Sequence variants of a minibinder against a Nocardia DUF1801 protein

The target, a DUF1801 domain-containing protein from Nocardia: MTAPDPTDIEEYLAGVDGRRAEELRLLHSVIRTSAPGFAPVLVESGGAPLLGYGLLPYKSKSMKQPSEWPVVSLAPRKNYVSLYISAVIDGRYVPEIHADRLGKVSCGKSCIRFKRLTDLNLDAIGEILADLEKRWRAGEKLYGEH

The starting design, a 91-residue minibinder: MLEELLKELVEIFEKLKKKGVKPIELEFDDEGLGVEQDLIEDLIFDFFEGNYTLEEFKKRLKKVLKQFNPDVVKSFLKKSKEEYKKYLEKQ

Predicted complex (target, then binder):
Amino acid sequence: MTAPDPTDIEEYLAGVDGRRAEELRLLHSVIRTSAPGFAPVLVESGGAPLLGYGLLPYKSKSMKQPSEWPVVSLAPRKNYVSLYISAVIDGRYVPEIHADRLGKVSCGKSCIRFKRLTDLNLDAIGEILADLEKRWRAGEKLYGEH
Amino acid sequence: MLEELLKELVEIFEKLKKKGVKPIELEFDDEGLGVEQDLIEDLIFDFFEGNYTLEEFKKRLKKVLKQFNPDVVKSFLKKSKEEYKKYLEKQ
């Protein structure tokens, strides 16, 4: 699998309304700046593609087969954006660990849901992603031993 | 058996959506449902927000569920039905 070129990423954003597209472009820039080793990629998640970053081997007890999954991914939904950070540290998903510092969000295990980019604590996101890239470069398995 | 559980859960979702309430985030055991659970819950959230017709929602949900081990799907559907049924009763 090859990393998408910048035109492919802009094509992904082309169907998104202008304000939301601008917000997603800024978030994309934060991800790319904070974790440049997490190369962008488009991935299937349920019919609609996600914009992913850092496609790594992924194995879950719940899935039939080992696969690949991006450490970071995002998807514009109708009324919000889903930002996934799929990494596990000490048995906990990273968004769970940091839930109280992520901003005005709805936080699941690996998913951070926000309506406007200003609702998201971008400084915290950048710090989290930079730490994850550092761990990855040091050889740490970001998806744990699941 | 899984089709019946799915049908029952979707019927509960329809009733809740008609009441105009928000979906709930579920608490599951350590069965490796983190990313997988969030993907499914996003579909549920999208359905409650009116992003999909019922038919589109069912189709997408089935597609996602096919990626998981059947035992996990069964447990998830049973737990989800129990929790959303309780939620519906409180409305």
């Amino acid at each position: 699998m090859t990393a998408p070129d910048p035109t492919d990423i802009e094509e992904y954003l082309a169907g998104v309304d202008g304000r939301r597209a601008e917000e997603l472009r800024l978030l994309h820039s934060v991800i790319r700046t904070s974790a440049p080793g997490f190369a962008p990629v488009l991935v299937e998640s349920g019919g609609a593609p996600l914009l992913g970053y850092g496609l790594l081997p992924y194995k879950s007890k719940s899935m039939k087969q080992p696969s690949e999954w991006p450490v970071v991914s995002l998807a514009p939904r109708k009324n919000y954006v889903s930002l996934y950070i799929s990494a596990v540290i000490d048995g906990r998903y990273v968004p769970e660990i940091h839930a109280d510092r992520l901003g005005k969000v709805s936080c699941g295990k690996s998913c951070i849901r926000f309506k406007r980019l200003t609702d998201l604590n971008l400084d915290a996101i950048g710090e989290i992603l930079a730490d994850l890239e550092k761990r990855w470069r040091a050889g740490e398995k970001l998806y744990g031993e699941h | 058996m899984l089709e019946e559980l799915l049908k029952e859960l979707v019927e509960i979702f329809e009733k809740l959506k008609k009441k105009g309430v928000k979906p709930i985030e579920l608490e599951f055991d350590d069965e490796g449902l983190g990313v997988e659970q969030d993907l499914i819950e996003d579909l549920i959230f999208d359905f409650f927000e009116g992003n999909y017709t019922l038919e589109e929602f069912k189709k997408r949900l089935k597609k996602v569920l096919k990626q998981f081990n059947p035992d996990v799907v069964k447990s998830f559907l049973k737990k989800s039905k129990e929790e959303y049924k309780k939620y519906l009763e409180k409305q």

The structures and binding outcomes alike were estimated by computation, and none was measured.

The site on the target was a patch of strands bearing Trp69, Ser82, Tyr84 and Arg113, bordered by loops carrying Gly46, Ser62, Met63, Arg77 and Ser110. It offered aromatic surface alongside positive charge and exposed backbone. The binder laid helix 2 across this patch, while helix 3 and the loop after it reached the target's loops around Gly46 and Ser62.

1. For the mutant combining p.Pro23Lys, in a loop, with p.Val64Ile, in helix 3, we'd expect stronger binding than the starting design's. Position 23 made no lasting contact with either side chain. The binder's Val64 had only grazed the target's Ser45 and Gly46, whereas isoleucine, one carbon larger, rested against Gly46. Closer packing on that glycine may have helped, though the two changes were never separated. This mutant became the working design.

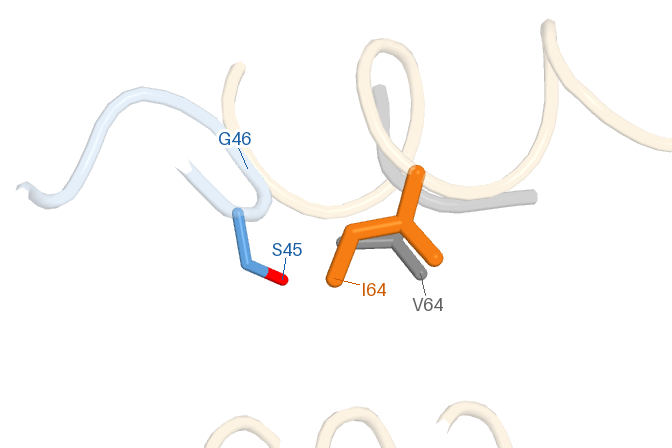
The p.Val64Ile change beside target Ser45 and Gly46, with the old side chain gray, the new one orange and the target's residues blue. Here and below, any dashes link polar atoms that lie close in one sampled model; the discussion ignores those that don't recur across predictions.

2. On this prediction, p.Phe45Asp in helix 2 would leave binding about the same. The phenyl ring had leaned on the target's Tyr80, and the aspartate hydrogen-bonded to that tyrosine instead, while binder Glu41 gained a salt bridge to target Arg113. Polar contacts apparently made up for the lost packing. The working design kept Phe45.

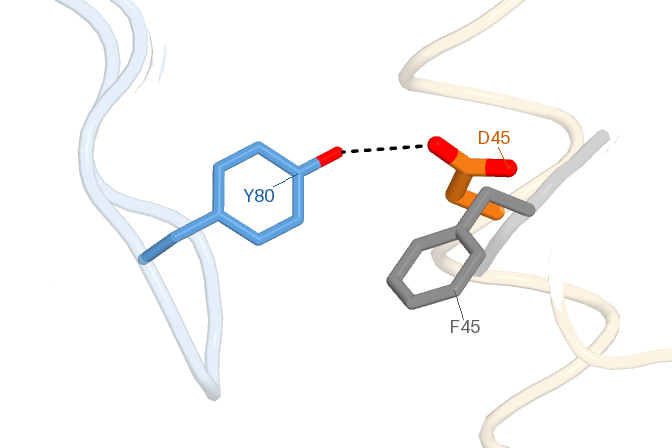
The p.Phe45Asp change next to the target's Tyr80.

3. Following p.Arg60Gln in helix 3, the target was predicted to be bound less well than by the working design. Glutamine still lay against target Gly46, as arginine had, and added a hydrogen bond to the Gly47 backbone, so the local contacts did not explain the decline. Farther off, binder Gln67 and Asn69 lost contacts with target Met63 and Lys61, which may have mattered. Arg60 stayed.

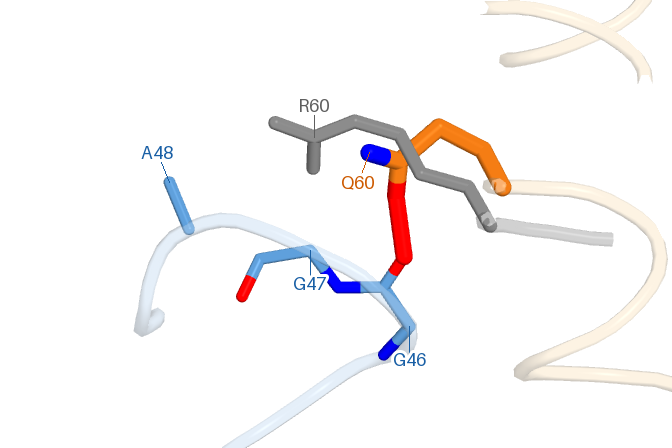
The p.Arg60Gln change with target Gly46, Gly47 and Ala48.

4. Pairing p.Asp38Tyr in helix 2 with p.Arg60Phe in helix 3 had a strongly detrimental effect on predicted affinity. The binder's Asp38 had hydrogen-bonded to the target backbone from Lys109 to Cys111 and formed a salt bridge with Arg113. Tyrosine gave these up and packed against target Trp69, Tyr84, Ser86 and Ser110. Binder Phe60 scarcely reached the glycine loop where arginine had rested, and the pose shifted. Losing the carboxylate was a plausible cause, but either change could have contributed, and neither was kept.

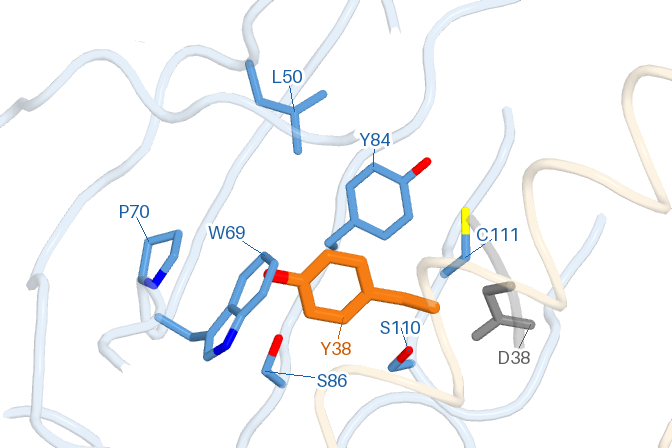
The p.Asp38Tyr change among target residues including Trp69, Tyr84, Ser86 and Ser110.

5. Taken alone, p.Asp38Ser was expected to bind the target less tightly than the working design. Serine retained hydrogen bonds to target Ser110, but lost those to the neighboring backbone and the salt bridge to Arg113. A short, neutral hydroxyl probably could not replace a carboxylate in a spot lined with hydrogen-bond donors and positive charge. The aspartate was retained.

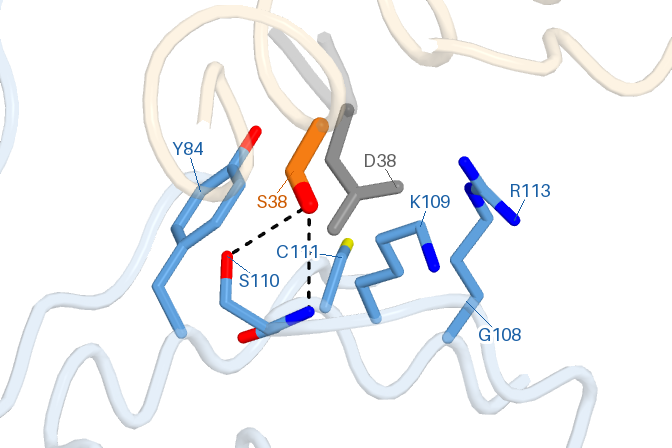
The p.Asp38Ser change with target Tyr84, Gly108 to Cys111, and Arg113.

6. For p.Glu36Phe, at the start of helix 2, we'd expect binding to be stronger than the working design's. The glutamate had merely brushed target Met63, but phenylalanine packed against both Met63 and Trp69. Methionine and tryptophan make good partners for an aromatic ring, so covering their nonpolar surface was the likely benefit. Binder Glu41 also gained a salt bridge to target Arg113. Phe36 joined the working design.

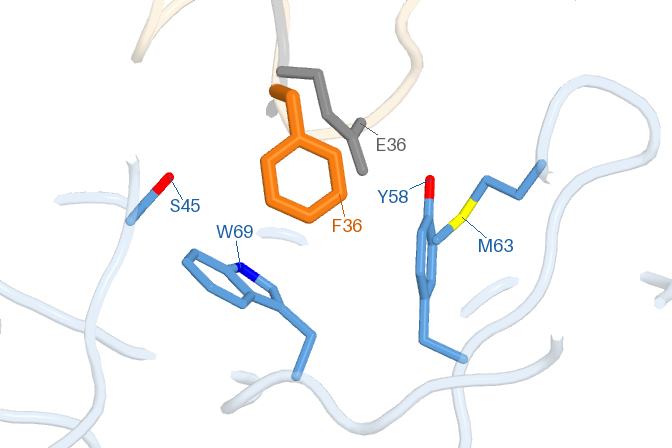
The p.Glu36Phe change with target Ser45, Tyr58, Met63 and Trp69.

7. As modelled, p.Asp42Ile in helix 2 together with p.Arg60Thr in helix 3 would make binding much weaker. The aspartate had bridged target Arg77 and Arg113 and hydrogen-bonded to Tyr80, Ser82 and Tyr84. Isoleucine could offer only packing, against target Leu50, Trp69 and Tyr84. Threonine lost the arginine's hydrogen bond to the target's Gly46 backbone, and the binder shifted on the site. Dismantling the polar network probably hurt, although its share was not isolated. Both changes were dropped.

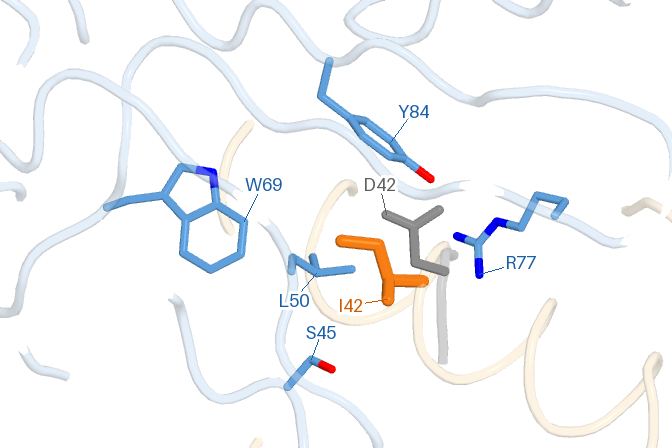
The p.Asp42Ile change near target Leu50, Trp69, Arg77 and Tyr84, with the old binder laid onto the new pose.

8. With p.Gly32Asn in a loop and p.Val72Thr in helix 4, the target was expected to be held less well than by the working design. Glycine had skimmed target Ser62, whereas the asparagine's backbone hydrogen-bonded to Tyr58 and Tyr93. Threonine kept valine's packing on target Ser62 and added hydrogen bonds there, but binder Phe68 and Asn69 each lost a contact with that serine. The new bonds may have come at the expense of better-placed contacts. Neither change was carried forward.

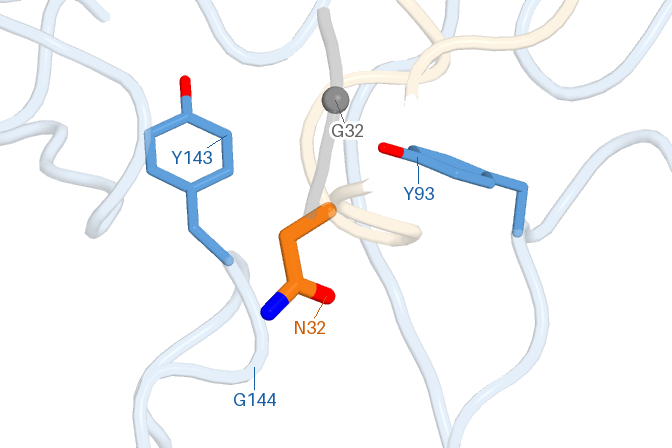
The p.Gly32Asn change near target Tyr93, Tyr143 and Gly144, with the old binder laid onto the new pose.

9. The predicted effect of p.Val35Tyr, in the loop before helix 2, plus p.Gln37Glu, within that helix, was detrimental. Valine had nestled against target Tyr58, Trp69 and Ser86, its backbone bonded to Tyr58 and Tyr93. Tyrosine instead lay on target Trp69 and Tyr84, and binder Leu39 lost touch with both, suggesting that the ring had crowded it out. Position 37 exchanged packing on target Lys109 for a salt bridge. The pair was set aside.

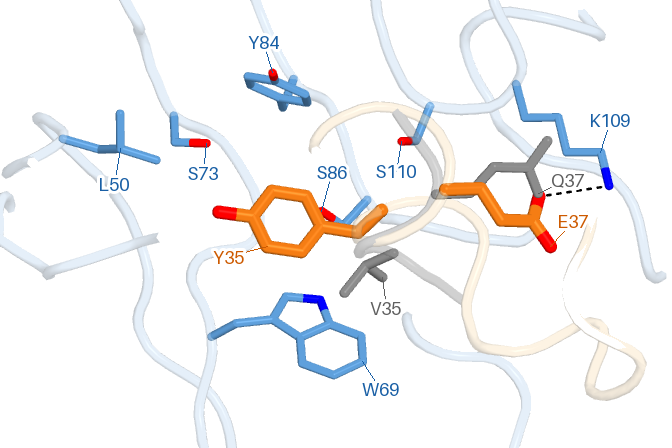
The p.Val35Tyr and p.Gln37Glu changes among target residues including Trp69, Tyr84 and Lys109.

10. The mutant carrying p.Val35Phe and, in helix 2, p.Leu39Val might well bind as tightly as the working design, by this prediction. Phenylalanine lost valine's backbone hydrogen bonds but kept its packing partners and extended to target Ala87, Val88, Tyr93 and Tyr143. The shorter side chain at 39 let go of target Ser45 and Trp69, retaining Tyr84. Gains and losses may have cancelled, and the working design stood.

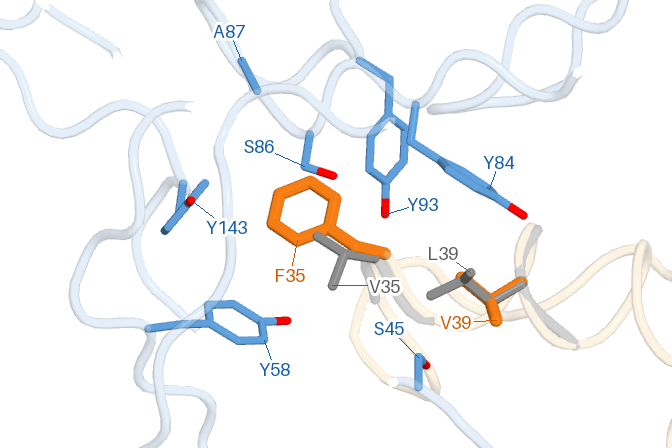
The p.Val35Phe and p.Leu39Val changes among target residues including Tyr58, Tyr84, Tyr93 and Tyr143.

11. For p.Glu49Asp, at the end of helix 2, we'd expect binding on par with the working design's. Both acids made only glancing contact with target Asn79, so shortening the side chain presumably had little to disturb. The binder kept Glu49.

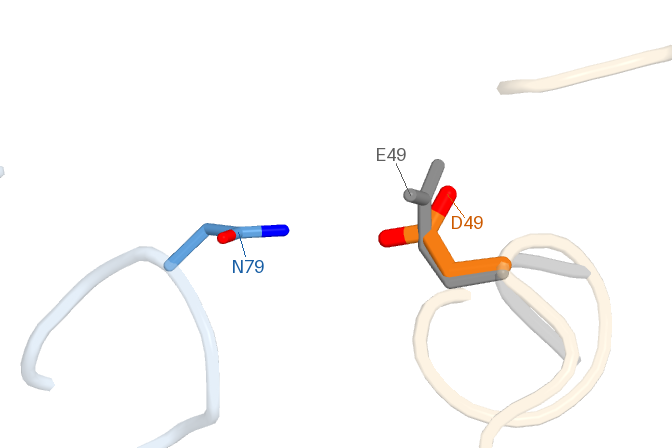
The p.Glu49Asp change beside the target's Asn79.

12. On this prediction, p.Lys66Glu in helix 3 would make no real difference to binding. Either residue hydrogen-bonded to target Lys64 through its own backbone, which probably explained why reversing the side chain's charge was tolerated. The change was not adopted.

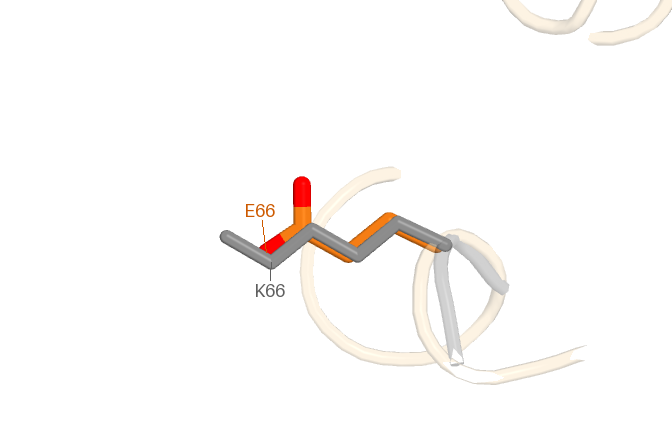
The p.Lys66Glu change, with no target residue near enough to be drawn.

13. Following p.Val35Tyr by itself, the target was predicted to be bound far worse than by the working design. Of valine's contacts, only packing on target Trp69 survived, and binder Phe36 came away from that tryptophan. Tyrosine seemed a poor fit for the recess, and valine stayed. The milder decline in mutant 9 suggested that p.Gln37Glu had partly compensated there, perhaps through its salt bridge.

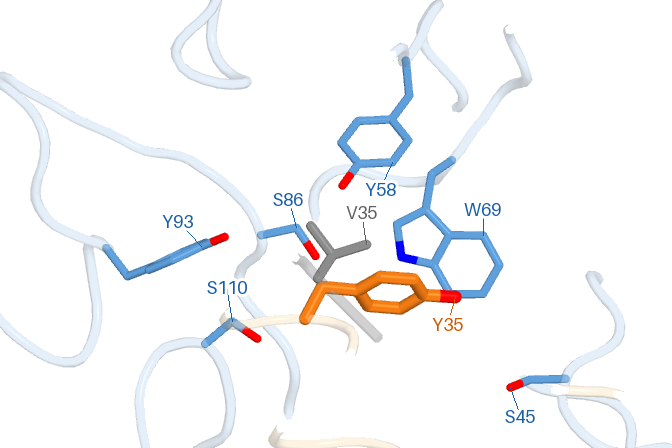
The p.Val35Tyr change among target residues including Tyr58, Trp69, Ser86 and Tyr93.

14. The effect of p.Phe36Ile on computed affinity was severely detrimental. Where the ring had covered target Met63 and Trp69, isoleucine found no stable contact. Hydrophobicity alone was apparently insufficient, the shorter, branched side chain lacking the reach and flat face of phenylalanine. The working design retained Phe36.

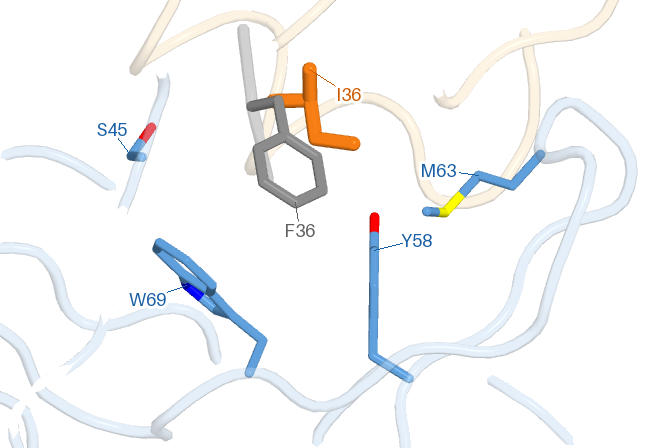
The p.Phe36Ile change with target Ser45, Tyr58, Met63 and Trp69.

15. Taken alone, now in the Phe36 background, p.Asp38Ser might well bind less tightly than the working design, according to the model. Serine hydrogen-bonded to target Ser110 and touched Tyr93 and Lys109, but the aspartate's bonds to the target backbone and Arg113 were gone. The pose moved, and binder Val35 and Phe36 both left target Trp69. This supported an anchoring role for the carboxylate, which was again kept.

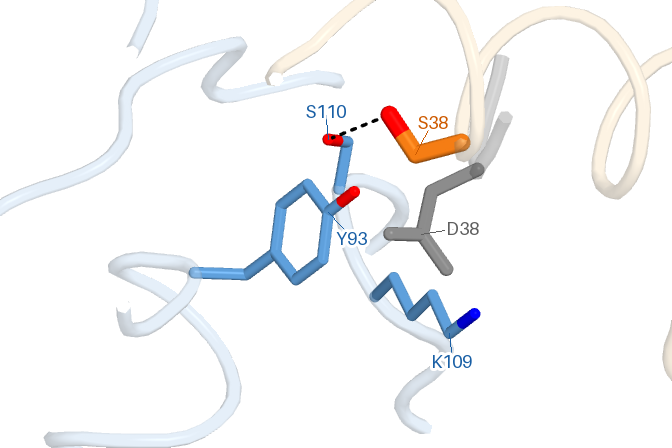
The p.Asp38Ser change near target Tyr93, Lys109 and Ser110, with the old binder laid onto the new pose.

16. For p.Val35Ile, we'd expect binding to be much weaker than the working design's. Isoleucine still met target Tyr58 and Trp69, but lost valine's contacts with Ser86 and Tyr93, and binder Phe36 and Asp38 shed contacts too. Since the larger phenylalanine had been tolerated alongside p.Leu39Val, shape and surrounding room probably mattered more than size alone. Val35 remained in the binder.

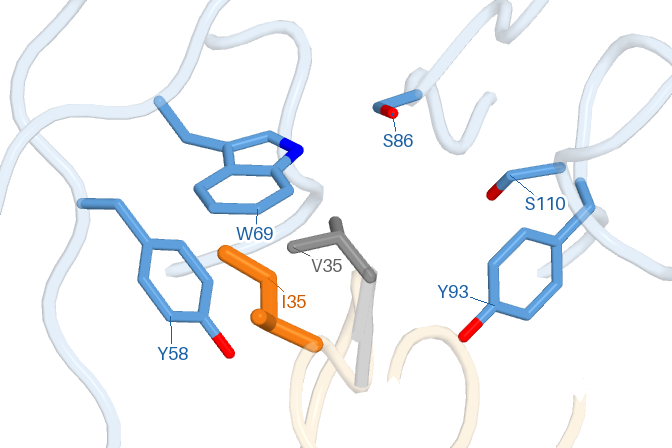
The p.Val35Ile change with target Tyr58, Trp69, Ser86, Tyr93 and Ser110.

17. As modelled, p.Asn51Val, in the loop after helix 2, would make binding stronger. Both side chains rested on target Lys78, but with valine present the backbone of binder Glu49 also hydrogen-bonded to that lysine. Valine may have better suited the lysine's aliphatic stem, or settled the loop so that the bond could form. The change was carried forward.

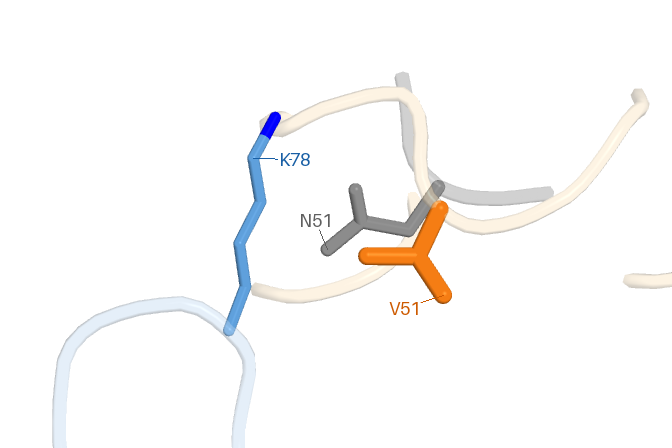
The p.Asn51Val change beside the target's Lys78.

The best design overall was mutant 17, which carried p.Pro23Lys, p.Glu36Phe, p.Asn51Val and p.Val64Ile. It was predicted to bind far better than the starting design, and its interface was modelled with confidence.

Its sequence: MLEELLKELVEIFEKLKKKGVKKIELEFDDEGLGVFQDLIEDLIFDFFEGVYTLEEFKKRLKKILKQFNPDVVKSFLKKSKEEYKKYLEKQ

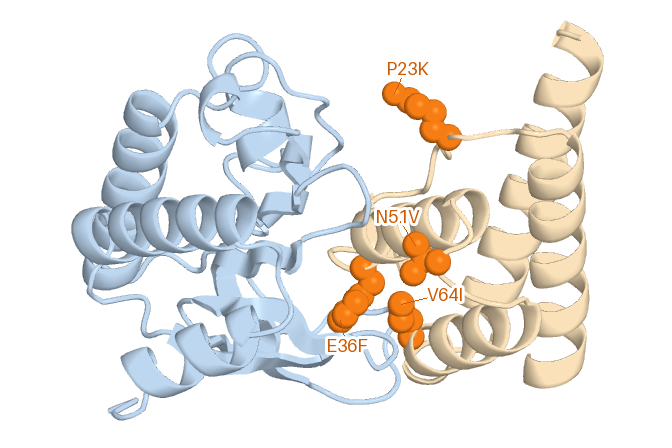
The whole final complex, with the target pale blue, the binder pale orange and the side chains that differ from the start as orange spheres.

Against this target, the predictions favored a binder with acidic anchors on helix 2 beside a closely fitted nonpolar cluster. Binder Asp38 engaged the target's Lys109 and Ser110 backbone and Arg113, while binder Asp42 linked target Arg77 and Arg113 with nearby hydroxyls. Every mutant lacking either aspartate fared worse, although Asp42 was only replaced alongside another change. Around the target's Trp69, the preferred binder residues were a compact valine at 35 and an aromatic ring at 36, with Leu39 packing next to them.

At the binder's edges, the predictions favored arginine at 60, valine at 51 and isoleucine at 64, the last tested only together with Lys23. Positions 45, 49 and 66 accepted the acidic replacements tried, without benefit. The changes to avoid were removing either anchoring carboxylate, putting tyrosine or isoleucine at 35, putting isoleucine at 36, and trading Arg60 for glutamine.